Q: What is the target?

A: An HTH psq-type domain-containing protein from Methylobacterium, or possibly one domain of it.

Q: Here is the target sequence: MLNPKRGSSHRLTFEEAVEVHLRLMNGEMYSRIAAAYDVNQGRIADVKFGRLHPTSYDEAVRRRSL

And the starting binder, a nanobody numbered sequentially along its chain: QLQLVESGGGLVQAGGSLRLSCTASGSTYDDGWFRQGPGKEREFVAVIESNDGSTYYVDSVKGRFTISRDNAKNTLYLQMNSLKSEDTAVYYCAAERAGIPGSLHYWGKGTRVTVSS

Structure prediction before any mutation:
Amino acid sequence: MLNPKRGSSHRLTFEEAVEVHLRLMNGEMYSRIAAAYDVNQGRIADVKFGRLHPTSYDEAVRRRSL
Amino acid sequence: QLQLVESGGGLVQAGGSLRLSCTASGSTYDDGWFRQGPGKEREFVAVIESNDGSTYYVDSVKGRFTISRDNAKNTLYLQMNSLKSEDTAVYYCAAERAGIPGSLHYWGKGTRVTVSS
Repeated sequence: MLNPKRGSSHRLTFEEAVEVHLRLMNGEMYSRIAAAYDVNQGRIADVKFGRLHPTSYDEAVRRRSL
Repeated sequence: QLQLVESGGGLVQAGGSLRLSCTASGSTYDDGWFRQGPGKEREFVAVIESNDGSTYYVDSVKGRFTISRDNAKNTLYLQMNSLKSEDTAVYYCAAERAGIPGSLHYWGKGTRVTVSS
């Protein structure tokens, strides 16, 4: 009998990726952000390094400066 | 422009060890390793944060892989122990450059790791 693991099945949307960048800019740890979106830290790293949603950083910078 | 060069890949038997290196041509902030196995998307392996050296790993490598950095040499390492066939992949280092819109992230060309049984 399989015990399904709670995993990173949730895919971050572009809007969520922008929010991830804003939280990283505020100094939040990867683990805290990952928990907030119910994903693993790898998805946070994916956004940070631009593998996922590569233009979300530019949008985060734009919002922060408003 | 930041350049990243990976090395240390090769053929290794299951249960073996390899140490990957990634030398950067300049200063970086956070650094990480990703990998792409046959027929798969590139996936996160490990990251080390520049601010306090915190590390995070994908669950499948915890306890087997260790990310580290030698700042004096601008070199990122991945120590891979107890290798399994599912670790077979091209390994890429990645580095963040702060604060420049449209040019955030740099990737190496990759180094191939093959784990045979």

Where do they meet?

A: At a mostly helical target patch that includes aromatic Y30, F49 and Y57, small G42 and A45, and positively charged K48. All structures and binding changes here come from computation, not measurement.

Q: Binder D30 hydrogen-bonds to target Y30 and forms a salt bridge with K48, while binder H105 hydrogen-bonds to the target backbone at K48 and F49. Do D to W at position 30 and H to Y at position 105 favour complex formation?

A: They are predicted to disfavour it. No reliable pose emerges, but the larger rings may disrupt those polar contacts.

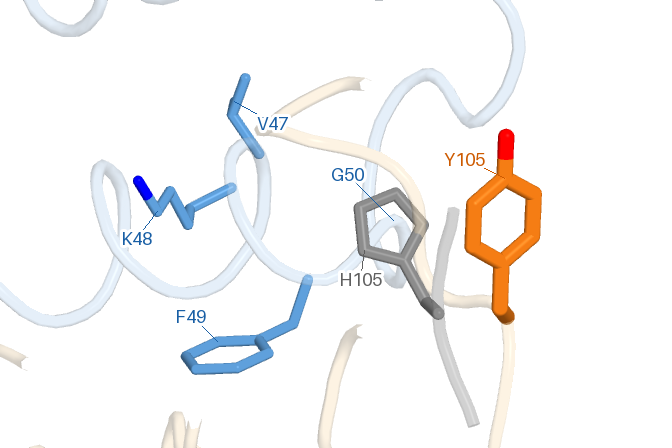
H to Y at position 105, overlaid on the earlier pose, with the old side chain gray, the new one orange, and target residues including K48 and F49 blue. Each close-up shows one of several predicted models, with close polar atoms joined by dashes; the description keeps to bonds found in a majority of the models.

Q: Binder Y56 rests against target Y30 and Q41. With Y to R at position 56 and H to I at position 105, is binding kept, gained or lost?

A: Some is likely lost. The pose is uncertain, though isoleucine's side chain cannot reproduce histidine's hydrogen bonds, which may contribute.

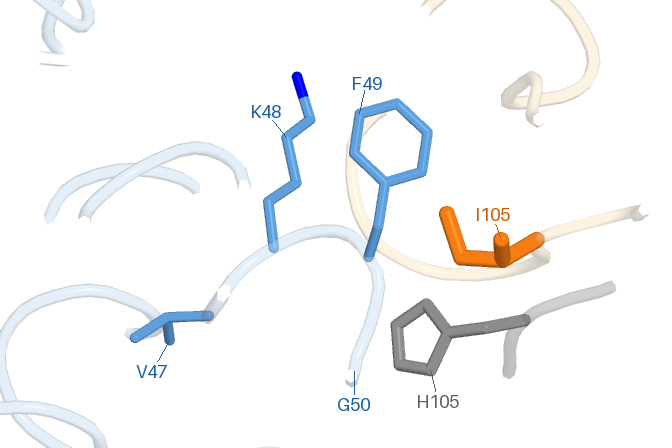
H to I at position 105, near target K48, F49 and G50.

Q: Binder D31 grazes target F49, and binder V47 contacts target Y30 and F49. Is D to W at position 31 with V to Y at position 47 an improvement or a regression?

A: A predicted regression, without a dependable pose. Two large rings might crowd the target's own aromatics.

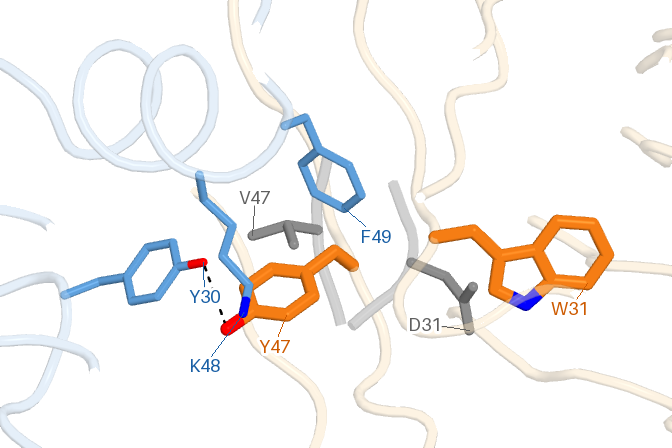
V to Y at position 47 and D to W at position 31, with target Y30, K48 and F49.

Q: Binder G99 has no stable contact, and G102 makes a backbone hydrogen bond to target D58. Do G to L at position 99 and G to R at position 102 favour or disfavour the complex?

A: Neither; predicted binding is about the same, so the start remains the incumbent, the best so far. L99 finds no steady partner and R102 only brushes target Y57. Binder S103 replaces L104 against that ring, perhaps an even trade.

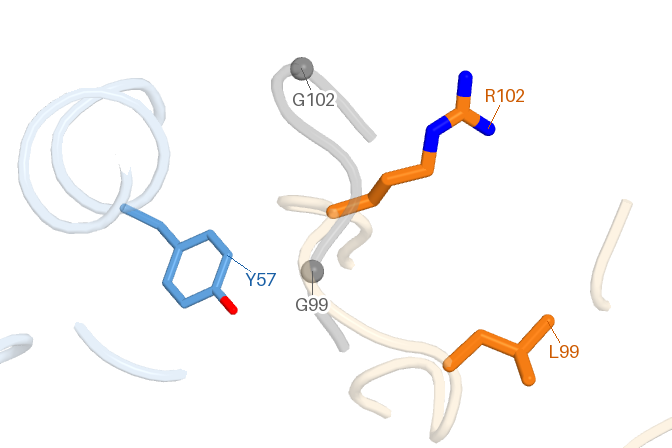
G to R at position 102 and G to L at position 99, with target Y57 and the old binder overlaid on the new pose.

Q: Binder D30 engages target Y30 and K48, and binder L104 lies against target Y57. Should D to Y at position 30 with L to P at position 104 keep, gain or lose binding?

A: It likely gains, and becomes the incumbent. Binder Y30 trades the salt bridge for packing against target Y30, A45 and F49 and a hydrogen bond to Q41. P104 still meets target Y57, and binder E49 gains a hydrogen bond to the target Y30 backbone. Broader packing or a proline-stiffened loop could be responsible.

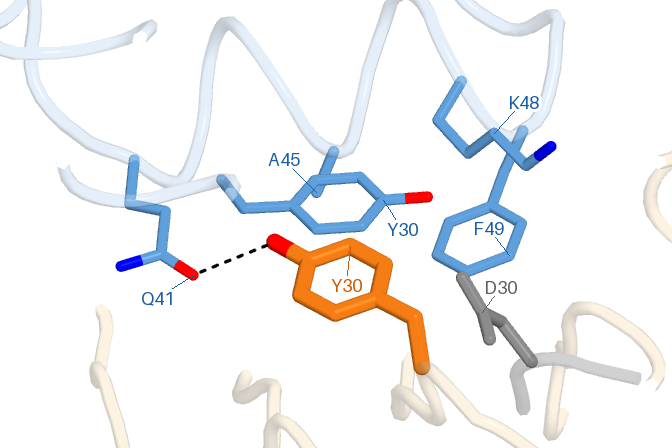
D to Y at position 30, among target Y30, Q41, A45, K48 and F49.

Q: Binder D31 now lacks a steady contact, and S103 has a backbone hydrogen bond to target K48. Is D to M at position 31 with S to G at position 103 better or worse?

A: It is modelled on par and is not carried forward. M31 stays unengaged and G103 keeps the bond, which apparently needs no serine side chain.

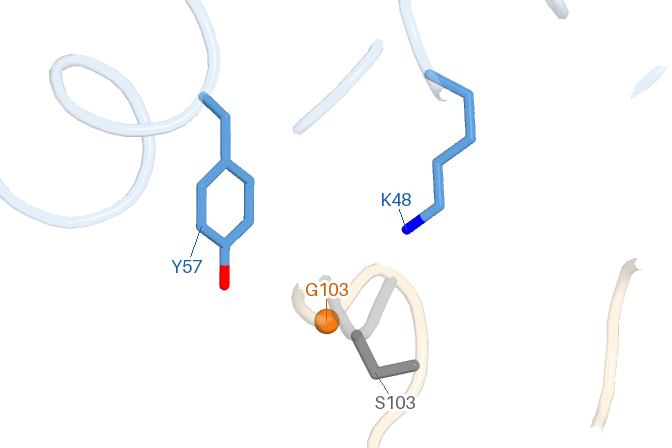
S to G at position 103, with target K48 and Y57.

Q: Binder Y30 hydrogen-bonds to target Q41 amid its packing, while binder V47 only skims target Q41, A45 and F49. Do Y to F at position 30 and V to I at position 47 favour association?

A: The prediction disfavours it. I47 reaches target Y30, but F30 has no stable contact, and binder E96 loses a hydrogen bond to target Y30. The missing hydroxyl may be what holds the ring in place.

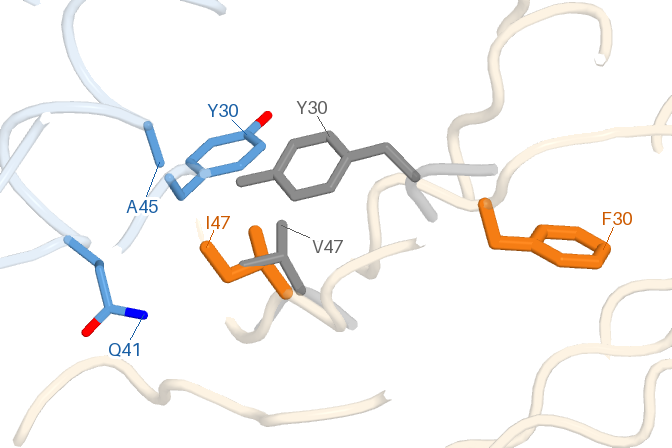
Y to F at position 30 and V to I at position 47, with target Y30, Q41 and A45 and the old binder overlaid on the new pose.

Q: Take those same contacts of binder Y30, and the bond from S103 to target K48. What happens to binding with Y to D at position 30 and S to G at position 103?

A: It is expected to rise, making this the incumbent, with P104 retained. D30 touches and hydrogen-bonds to target Y30, binder V47 packs there again, and G103 keeps the backbone bond. Other contacts disappear, so the cause is unclear. Glycine may suit the loop beside proline, though it brings no gain in the M31 variant.

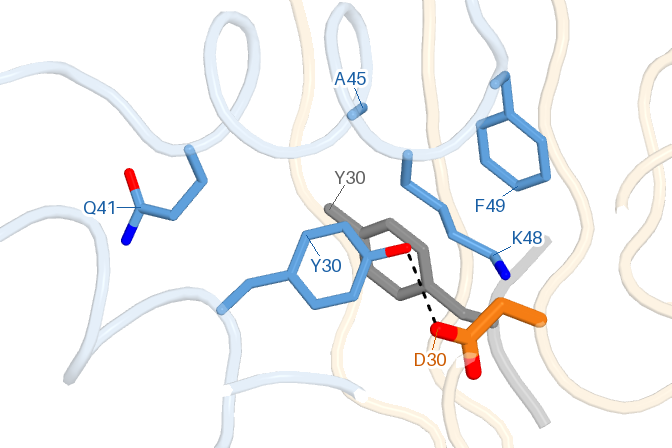
Y to D at position 30, among target Y30, Q41, A45, K48 and F49.

Q: Binder E49 contacts target M29 and Y30, hydrogen-bonding to the latter's backbone, and H105 still holds the target backbone at K48 and F49. Is E to N at position 49 with H to W at position 105 an improvement or a regression?

A: A computed regression. N49 hardly reaches target Y30. W105 spreads onto target G50, P54 and Y57 but drops the K48 bond. The extra packing seems not to repay the lost hydrogen bonds.

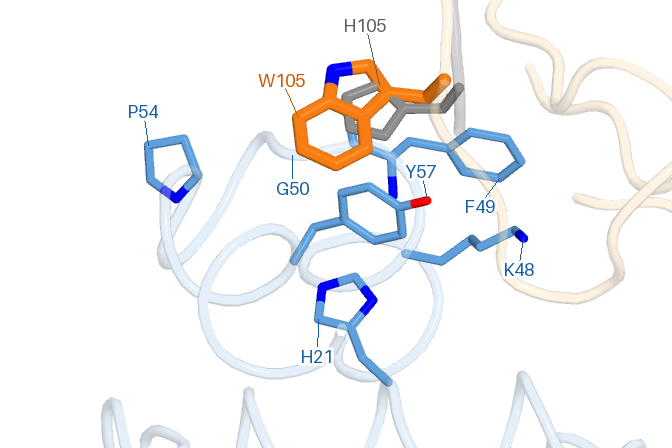
H to W at position 105, with target K48, F49, P54 and Y57.

Q: Binder E49 and Y56 both lean on target Y30. Is the complex favoured by E to N at position 49 with Y to L at position 56?

A: It is strongly disfavoured in the prediction, with no trustworthy pose. Shortening both side chains may remove too much support around target Y30.

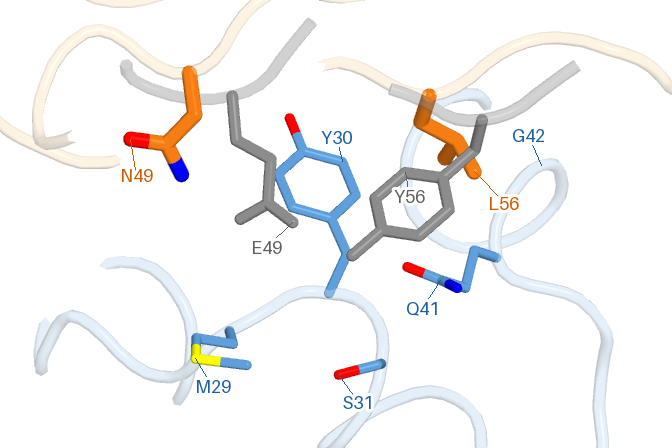
Y to L at position 56 and E to N at position 49, near target M29, Y30 and Q41.

Q: Binder G32 grazes target F49, and binder G102 skims target L24, M25, K48 and Y57. Would G to Y at position 32 with G to M at position 102 keep, gain or lose binding?

A: A large loss is likely. The new contacts are uncertain, but either glycine may provide needed room or backbone flexibility.

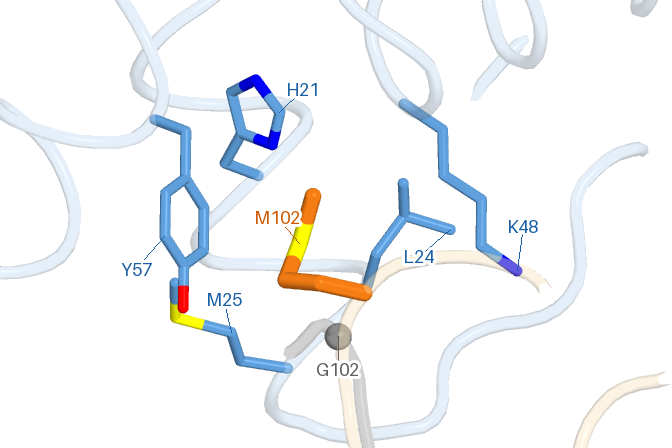
G to M at position 102, with target L24, M25, K48 and Y57.

Q: Returning to binder E49 and H105, both bonded to target backbone, how does E to S at position 49 with H to W at position 105 compare with the incumbent?

A: It is a large predicted regression. S49 touches target Y30 without the hydrogen bond, and W105 again lacks the bond to target K48. Those losses probably matter, though the contacts do not explain why serine fares worse than asparagine.

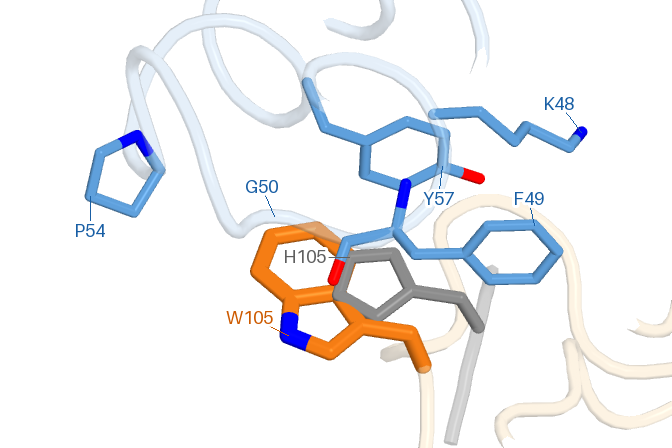
H to W at position 105, beside target K48, F49, G50, P54 and Y57.

Q: Binder D30 and E49 each hydrogen-bond to target Y30. Do D to L at position 30 and E to R at position 49 favour or disfavour binding?

A: They heavily disfavour it in the model, leaving no reliable pose. Removing two acids and adding a positive charge may suit a site bearing K48 and R51 poorly.

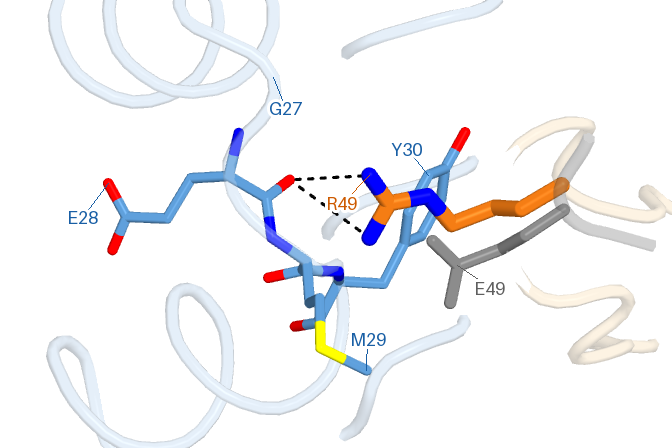
E to R at position 49, near target E28, M29 and Y30.

Q: Binder A94 sits against target F49, and G103 bonds through backbone to target K48. Is binding kept, gained or lost with A to F at position 94 and G to L at position 103?

A: Much is likely lost. The binder cannot be placed confidently; one or both positions may lack room for bulk.

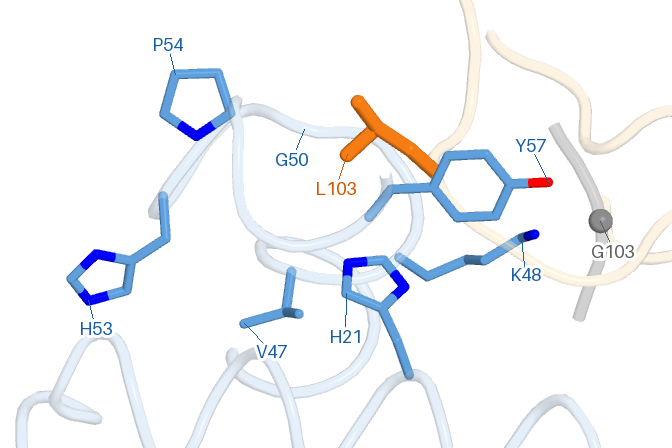
G to L at position 103, overlaid on the earlier pose, with target K48, P54 and Y57.

Q: Binder Y56 contacts target Y30 and Q41, and binder A95 just brushes target F49. Is Y to L at position 56 with A to Y at position 95 a step forward or back?

A: A long step back in predicted binding, with the pose unresolved. Both L56 variants fare badly, suggesting the ring matters, although each carries a second mutation.

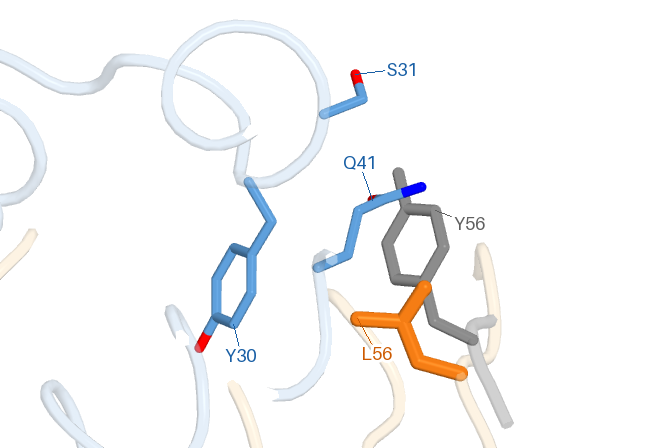
Y to L at position 56, with target Y30, S31 and Q41.

Q: Binder D31 lightly touches target F49, and Y56 lies against target Y30 and Q41. Do D to Y at position 31 and Y to F at position 56 favour or disfavour the complex?

A: They are predicted to favour it strongly, and this variant becomes the incumbent. Y31 still only grazes target F49, while F56 settles against target N40, Q41 and G42. Losing the hydroxyl may let the ring fit there, but neither mutation is tried alone.

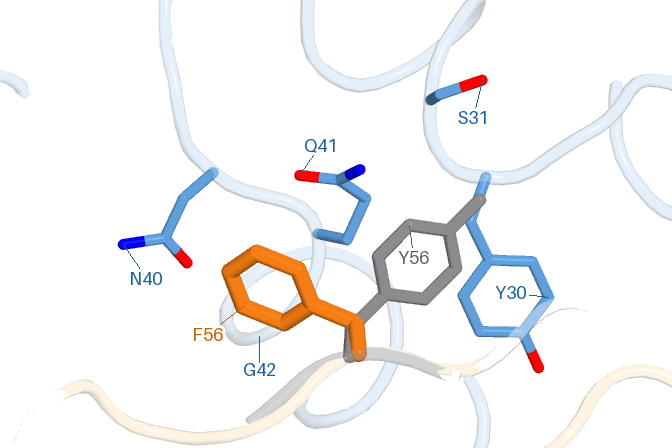
Y to F at position 56, with target Y30, N40, Q41 and G42.

Q: Which variant ranks best overall?

A: That one, with a confidently modelled interface and far better predicted binding than the start. It carries Y31, F56, G103 and P104, with D30 restored.

Its sequence is: QLQLVESGGGLVQAGGSLRLSCTASGSTYDYGWFRQGPGKEREFVAVIESNDGSTFYVDSVKGRFTISRDNAKNTLYLQMNSLKSEDTAVYYCAAERAGIPGGPHYWGKGTRVTVSS

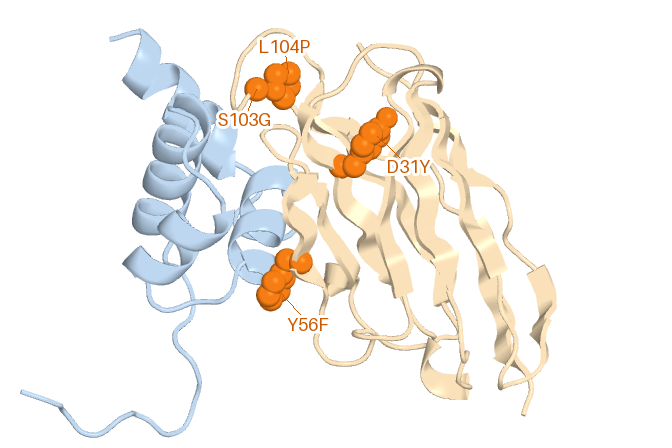
The whole final complex, with the target pale blue, the binder pale orange, and side chains differing from the start as orange spheres.

Q: What does this target want from a binder?

A: The predictions favour aromatic packing combined with precise polar contacts. Binder F34, A94, H105 and W107 surround target F49. Binder F44 covers target G42 and A45, F56 lies along target N40 to G42, and P104 meets target Y57.

Among the polar contacts, they favour acidic D30 and E49 hydrogen-bonding to target Y30, E96 pairing with target K48, and H105 holding the target backbone at K48 and F49.

Because mutations come in pairs, the warnings are tentative. The predictions lean against replacing binder E49 or H105, losing the ring at 56, enlarging V47, or putting bulk at 32, 94, 95 or 103.